The surface this nanobody covered was a stretch of β-strands on a CsgH-like domain-containing protein from Methylorubrum, where several arginines lay among hydrophobic and acidic side chains. Every structure and outcome here was computed rather than measured, with each design rated on its modelled interface.

Target sequence: MPADLPPPPLACSLSEHRAGMQVEILAEIRANSVQRGLYRLRVMKDGPSGRTQVSQQAAFSLEPGAVARMHRVSLSMERQARYRAVLIVEAGDQATYRCERSGPEAADPL

Starting nanobody: QVQLVESGGGLVQVGGSLRLSCVVSGSSFFDGDIGWYRQAPGKRREMVADIIFGIIIRYAGSVKGRFTISRDNAKKTSYLQMNNVKPEDTGVYYCRLASLWDYWGQGTQVTVSS

A model of the two together, with the target as the first chain:
């Protein structure tokens, strides 16, 4: 089977970066063709210091090879805190892409 | 405390219709994405339909045009309307609320007979 199937016309990703007690969530959309649509990002956090929800949405228009990067979401990740991020990308009327990430990935075992 | 209780499962003839209900107790109903999953014997649990962010509705390809998901916010209830059912729709149907955590109901059996 050929290993080089064409990449999808649009891909999304969520990444986590740690800085001490802070975790930054970065959402990206990469286009392999001209793509227009709407994205929605929801990040929920809960922990001993409280509950937080951050939502972002906007239209996007991308040329092939372009990457849209959303504003980073910074979360306090005190002990026992958890988050869940969901990104939905609606590309025109054709496809809905969903990316999800929960964490923190290396949560301290108790 | 979040509880999900499914109802409406049972025996249904091929080509028939059935409506499943999922009542969610607790305040988390509005904080999460509600969905329906199913599991046939010997198979993995699969997504059937969900409502994401309150407005984005998705369906598995195998049920598009036959099943409809909806919700009643006042009753904290999700519905799965199953029309034109087929033998491959047989399985246990689970309600899922995906907020910070995944919450699942106990499941309701749907059996499609000829």
């Amino acid at each position: 089977m050929p290993a080089d199937l064409p990449p999808p016309p649009l891909a999304c990703s969520l990444s986590e970066h740690r800085a001490g007690m802070q975790v930054e969530i970065l959402a990206e959309i990469r286009a392999n063709s001209v793509q227009r649509g709407l994205y929605r990002l929801r990040v929920m956090k809960d922990g001993p210091s409280g509950r937080t929800q951050v939502s972002q949405q906007a239209a996007f228009s991308l040329e092939p090879g372009a990457v849209a990067r959303m504003h980073r979401v910074s979360l306090s990740m005190e002990r026992q805190a958890r988050y869940r991020a969901v990104l939905i990308v609606e590309a025109g009327d054709q496809a809905t892409y969903r990316c999800e990430r929960s964490g923190p990935e290396a949560a301290d075992p108790l | 405390q979040v509880q999900l209780v499914e109802s409406g499962g049972g025996l249904v003839q091929v080509g028939g219709s059935l409506r499943l209900s999922c009542v969610v107790s607790g305040s988390s109903f509005f904080d999460g994405d509600i969905g329906w999953y199913r599991q046939a014997p010997g198979k993995r649990r699969e997504m059937v339909a969900d409502i994401i962010f309150g407005i984005i509705i998705r369906y598995a390809g195998s049920v598009k045009g036959r099943f409809t998901i909806s919700r009643d916010n006042a009753k904290k209830t999700s519905y799965l309307q199953m029309n034109n059912v087929k033998p491959e729709d047989t399985g246990v149907y689970y309600c899922r609320l995906a907020s910070l955590w995944d919450y699942w109901g106990q499941g309701t059996q749907v059996t499609v007979s000829s």

Residues were numbered sequentially along each chain, without an antibody numbering scheme. Each design was made from, and compared with, the best one so far, called the incumbent.

The first change was F53→H in CDR2, where the phenylalanine lay against the target's R40, R42, V86 and I88. Predicted binding was far weaker, and the nanobody could not be placed reliably. The smaller, more polar histidine ring was probably a poor cover for the greasy V86 and I88.

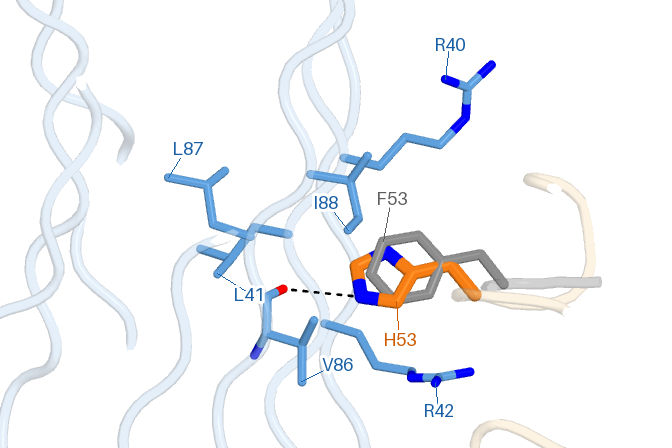
F53→H beside target R40, R42, V86 and I88, with the old side chain gray, the new one orange and target residues blue. These views use one predicted model apiece and draw its polar contacts as dashes; the text goes by what most predictions agree on, which may be fewer bonds.

F53→I put an aliphatic side chain in place of the ring on that same patch. Predicted affinity fell sharply, with no dependable model of the complex. Hydrophobicity alone was apparently insufficient, suggesting that the ring's breadth and flatness mattered.

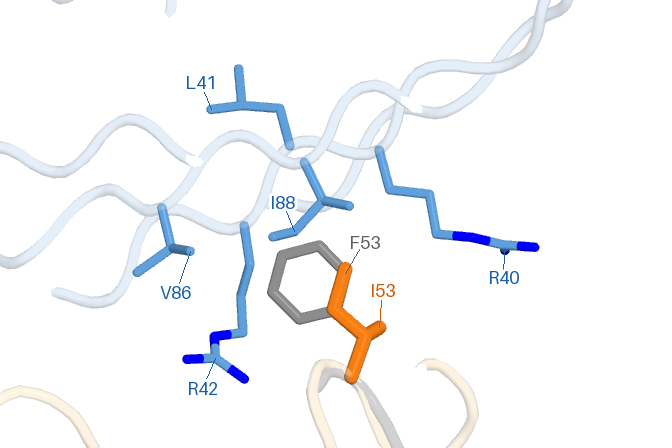
F53→I, laid onto the earlier design's pose, with target R40, R42, V86 and I88.

In CDR3, D102→G removed an aspartate that formed a salt bridge with target R84. The design was far inferior by the score, and its position was uncertain. Losing a negative charge opposite so many arginines could explain this, as could a floppier loop.

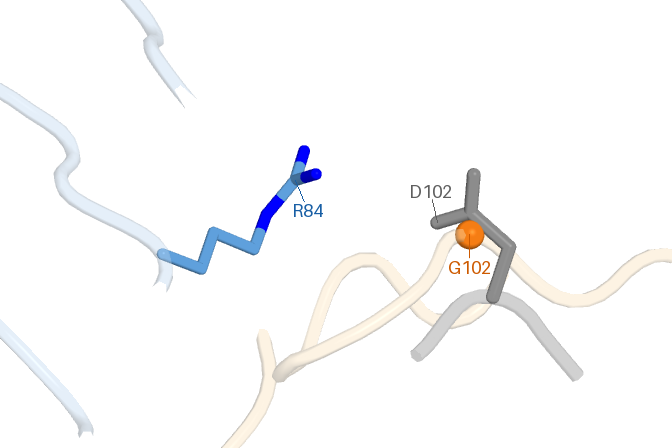
D102→G beside target R84.

Next door, W101→R replaced a tryptophan that rested on target R82. Predicted binding weakened greatly, and no trustworthy pose emerged. The change likely traded a broad packing surface for repulsion between arginines.

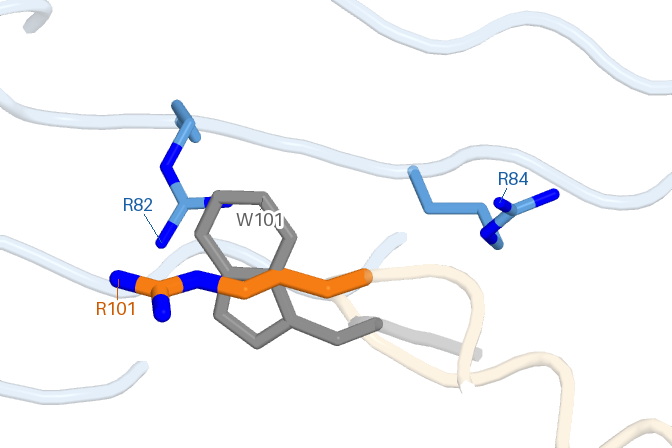
W101→R with target R82 and R84.

D102→N swapped the acid that paired with target R84 for an amide of similar shape. Predicted affinity dropped steeply, again without a reliable pose. Since asparagine and glycine both fared badly, lost charge was a simpler explanation than loop flexibility.

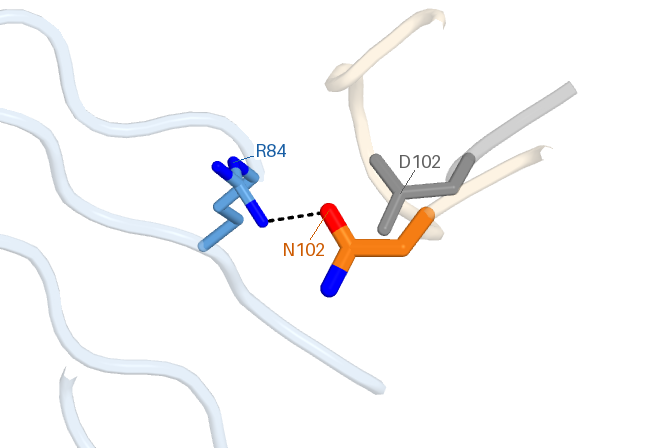
D102→N beside target R84.

The next design combined D33→P in CDR1, at a salt bridge to target R42, with F53→L over the target's R40, R42, V86 and I88. It was much inferior by the score and had no clear binding mode. The missing charge, proline's backbone restraint or the missing ring could each have been responsible.

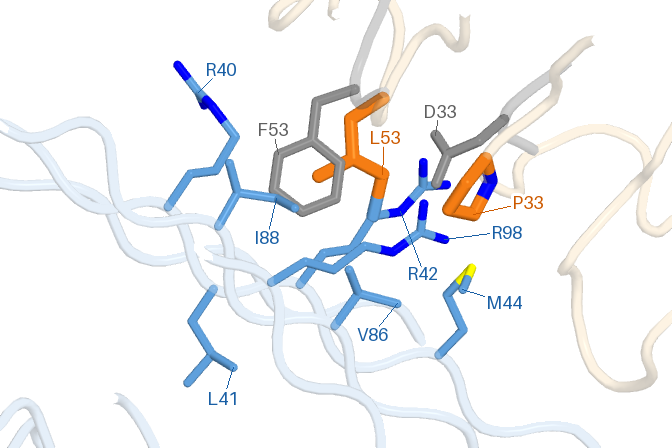
D33→P and F53→L with target R40, R42, V86 and I88.

I56→W enlarged a CDR2 residue that touched target I88 and E90. Predicted binding was much weaker, and the complex could not be modelled with confidence. The indole may have been too bulky for this spot.

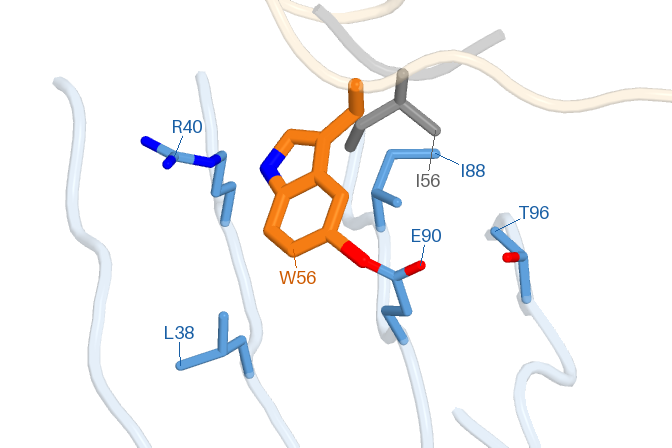
I56→W with target R40, I88, E90 and T96.

L100→K put a charge on the CDR3 position nestled among the target's M44, D46, R82 and Y83. Predicted affinity fell a long way, leaving no credible pose. Despite the nearby D46, lysine probably paid too much for shedding water beside a methionine and an arginine.

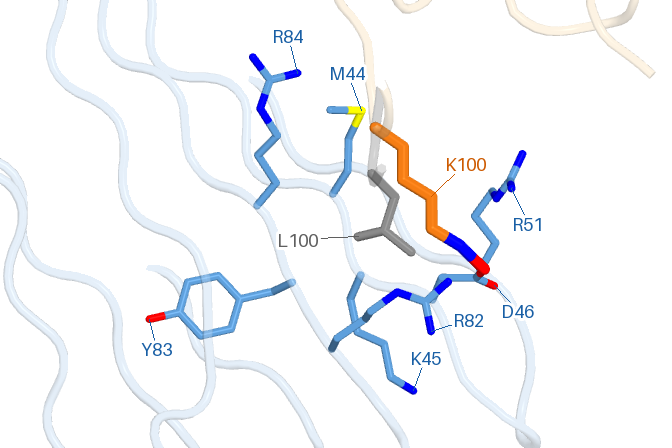
L100→K with target M44, D46, R82 and Y83.

R58→L replaced a CDR2 arginine that sat close to the target's R98. Predicted binding was stronger, and this design became the incumbent. The leucine packed against target T96, while new salt bridges joined binder D50 to target R98 and binder R96 to target E100. Removing the repulsion plausibly let R98 settle against an acidic partner.

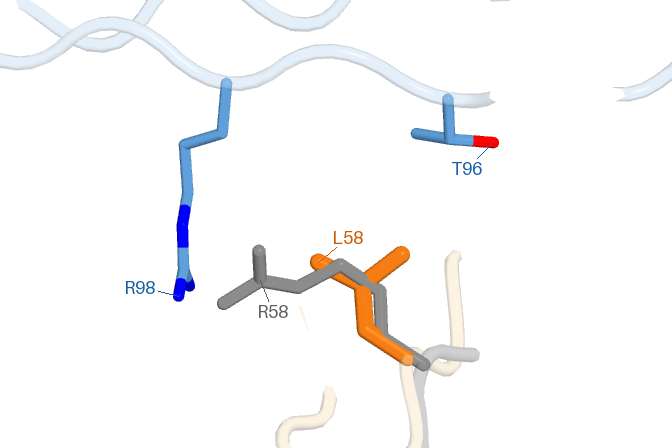
R58→L with target T96 and R98.

I55→D altered a CDR2 isoleucine that by then only grazed target R40. Predicted affinity rose, and the change was kept. The aspartate formed a salt bridge with R40, and binder I56 also came to lie against that arginine. A marginal greasy contact had apparently become a useful charge pair.

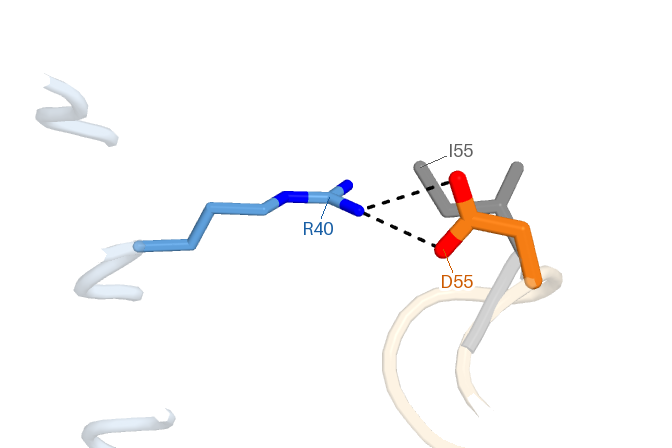
I55→D beside target R40.

D55→L and R96→P came together. Binder D55 held the bridge to target R40, while binder R96 in CDR3 paired with target E100 and sat near the like charges of target R84 and R98. The design was far inferior by the score, with no reliable placement. Both changes removed a salt-bridging side chain, and proline may have distorted CDR3, so the blame could not be divided.

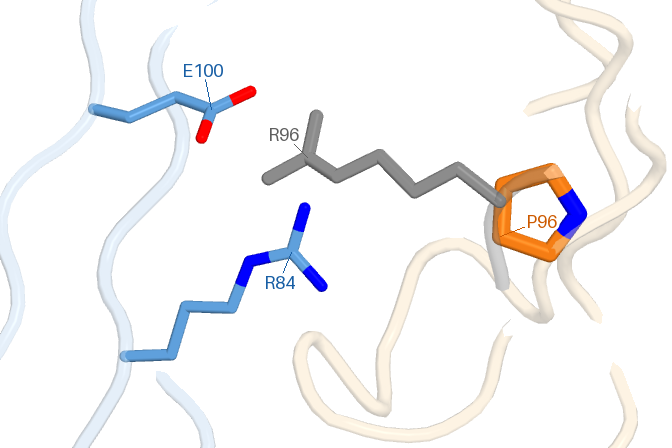
R96→P with target R84 and E100.

F53→N put a small amide where the ring covered target R40, R42, V86 and I88. Predicted binding was weaker. The asparagine touched and hydrogen-bonded to R42 but left the rest of the patch, which was the likely cost. Elsewhere, target R84 exchanged its bonds to binder S99 and D102 for bonds to D33 and A98, and binder L100 gained a backbone hydrogen bond to target R82. The drop was milder than for earlier changes at this position, but the incumbent also differed.

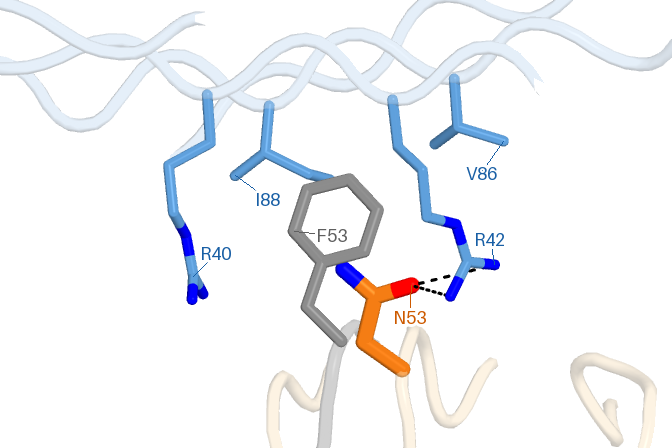
F53→N with target R40, R42, V86 and I88.

D33→Y and F53→Y placed tyrosines at the acid paired with target R42 and at the ring over the V86 and I88 patch. Predicted affinity fell heavily, and the pose was unresolved. A lost charge, added bulk or a buried hydroxyl might have done it, and neither tyrosine was tested alone.

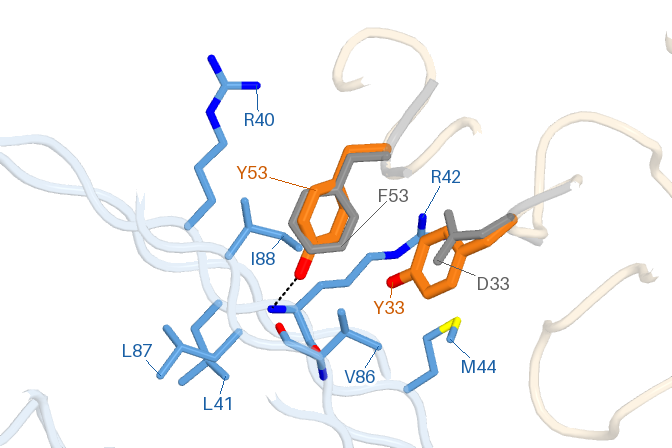
D33→Y and F53→Y with target R40, R42, M44, V86 and I88.

A98→V enlarged a CDR3 alanine that only brushed target R42 and R84. By the score, the result was far inferior. The valine packed against R84, and binder I52 gained contact with target R98, so the contacts did not explain the loss.

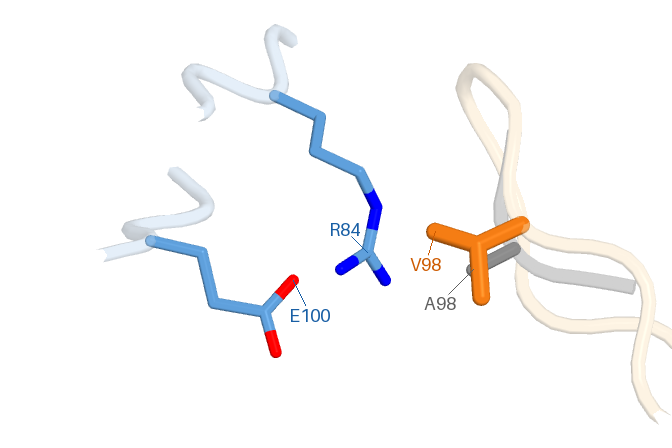
A98→V with target R84 and E100.

I56→V trimmed one carbon from the CDR2 residue lying on target R40 and I88. Predicted binding strengthened, making this the incumbent. The valine kept I88 and released R40. Target R84 gained a salt bridge to binder D33 and a backbone hydrogen bond with A98, giving up its bonds to S99 and D102. Binder L100 traded packing on target R82 for a backbone hydrogen bond. The smaller side chain may have let the nanobody reseat, although a similar rearrangement had accompanied F53→N and so was no guarantee of a gain.

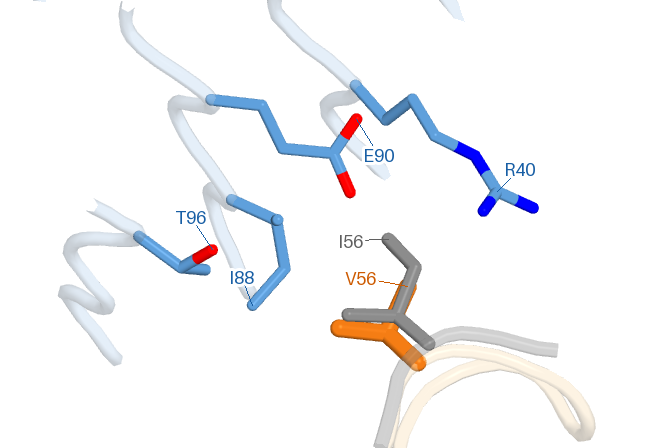
I56→V with target R40, I88, E90 and T96.

W101→F shrank the CDR3 aromatic resting on target R82. Predicted affinity fell. Phenylalanine still touched R82, but binder L100 lost its backbone hydrogen bond to that residue, while binder S99 regained one to target R84. Taken with the arginine variant, this suggested that the broad indole best held this part of the loop.

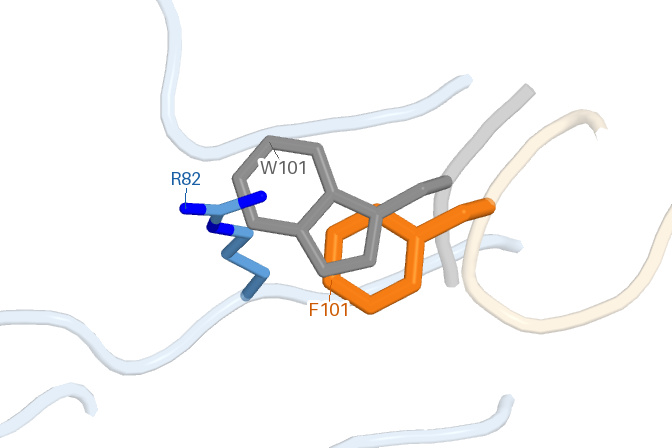
W101→F beside target R82.

I52→V and L100→V shortened two side chains. The first, in CDR2, touched target I88; the second lay against target M44, K45, D46 and Y83, with a backbone hydrogen bond to R82. The design was superior by the score, and both changes were kept. The valines preserved those contacts, and V100 added packing against R82. A snugger fit was plausible, though neither change could be credited alone.

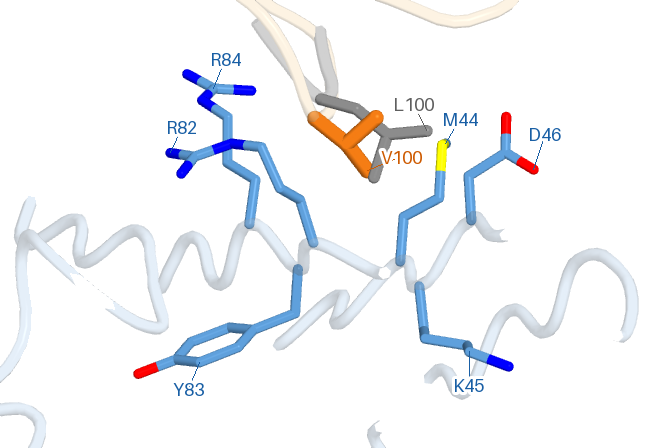
L100→V with target M44, K45, D46, R82 and Y83.

D33→E lengthened the CDR1 acid now paired with target R84, and S99→Q extended a CDR3 serine that scarcely reached the same arginine. Predicted binding was weaker. The glutamate bridged target R84 and R98 but approached the negative E100, while the glutamine only skimmed target M44 and R84. Binder D31 lost its salt bridge to target R51, and binder A98 and V100 lost their backbone hydrogen bonds. One or both longer side chains may have nudged the loops out of position.

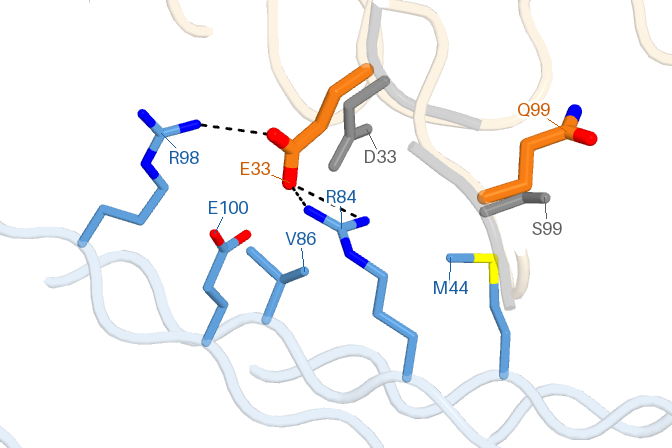
D33→E and S99→Q with target M44, R84, R98 and E100.

The best design overall therefore carried I52→V, I55→D, I56→V, R58→L and L100→V. Its predicted binding was far stronger than that of the starting nanobody, and its interface was modelled with confidence.

Final nanobody: QVQLVESGGGLVQVGGSLRLSCVVSGSSFFDGDIGWYRQAPGKRREMVADIVFGDVILYAGSVKGRFTISRDNAKKTSYLQMNNVKPEDTGVYYCRLASVWDYWGQGTQVTVSS

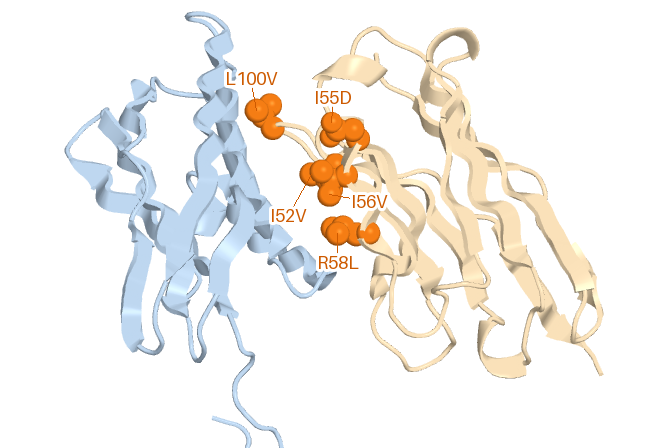
The final complex, with the target pale blue, the binder pale orange and side chains that differ from the start shown as orange spheres.

Against this target, the predictions favored a binder that met the arginines with acids: binder D31 on target R51, D33 on R84, D50 on R98 and D55 on R40. Binder R96 supplied the opposite pairing with target E100. They also favored two aromatics, binder F53 across the target's R40, R42, V86 and I88, and binder W101 on target R82. Modest hydrophobic side chains did best around these, with valines at binder positions 52 and 56 on target I88, leucine at 58 on target T96 and R98, and valine at 100 beside target M44 and Y83. Binder A98 was best left small, and it and V100 tied CDR3 to the target through backbone hydrogen bonds.

What the predictions disfavored was positive charge at binder positions 58, 100 or 101, extra bulk at 56 or 98, and replacement of either aromatic. Neutralizing binder D102 was also costly, at least while it paired with target R84. Designs containing a new proline or a replacement for D33 all fared worse, though those changes were only tried alongside another.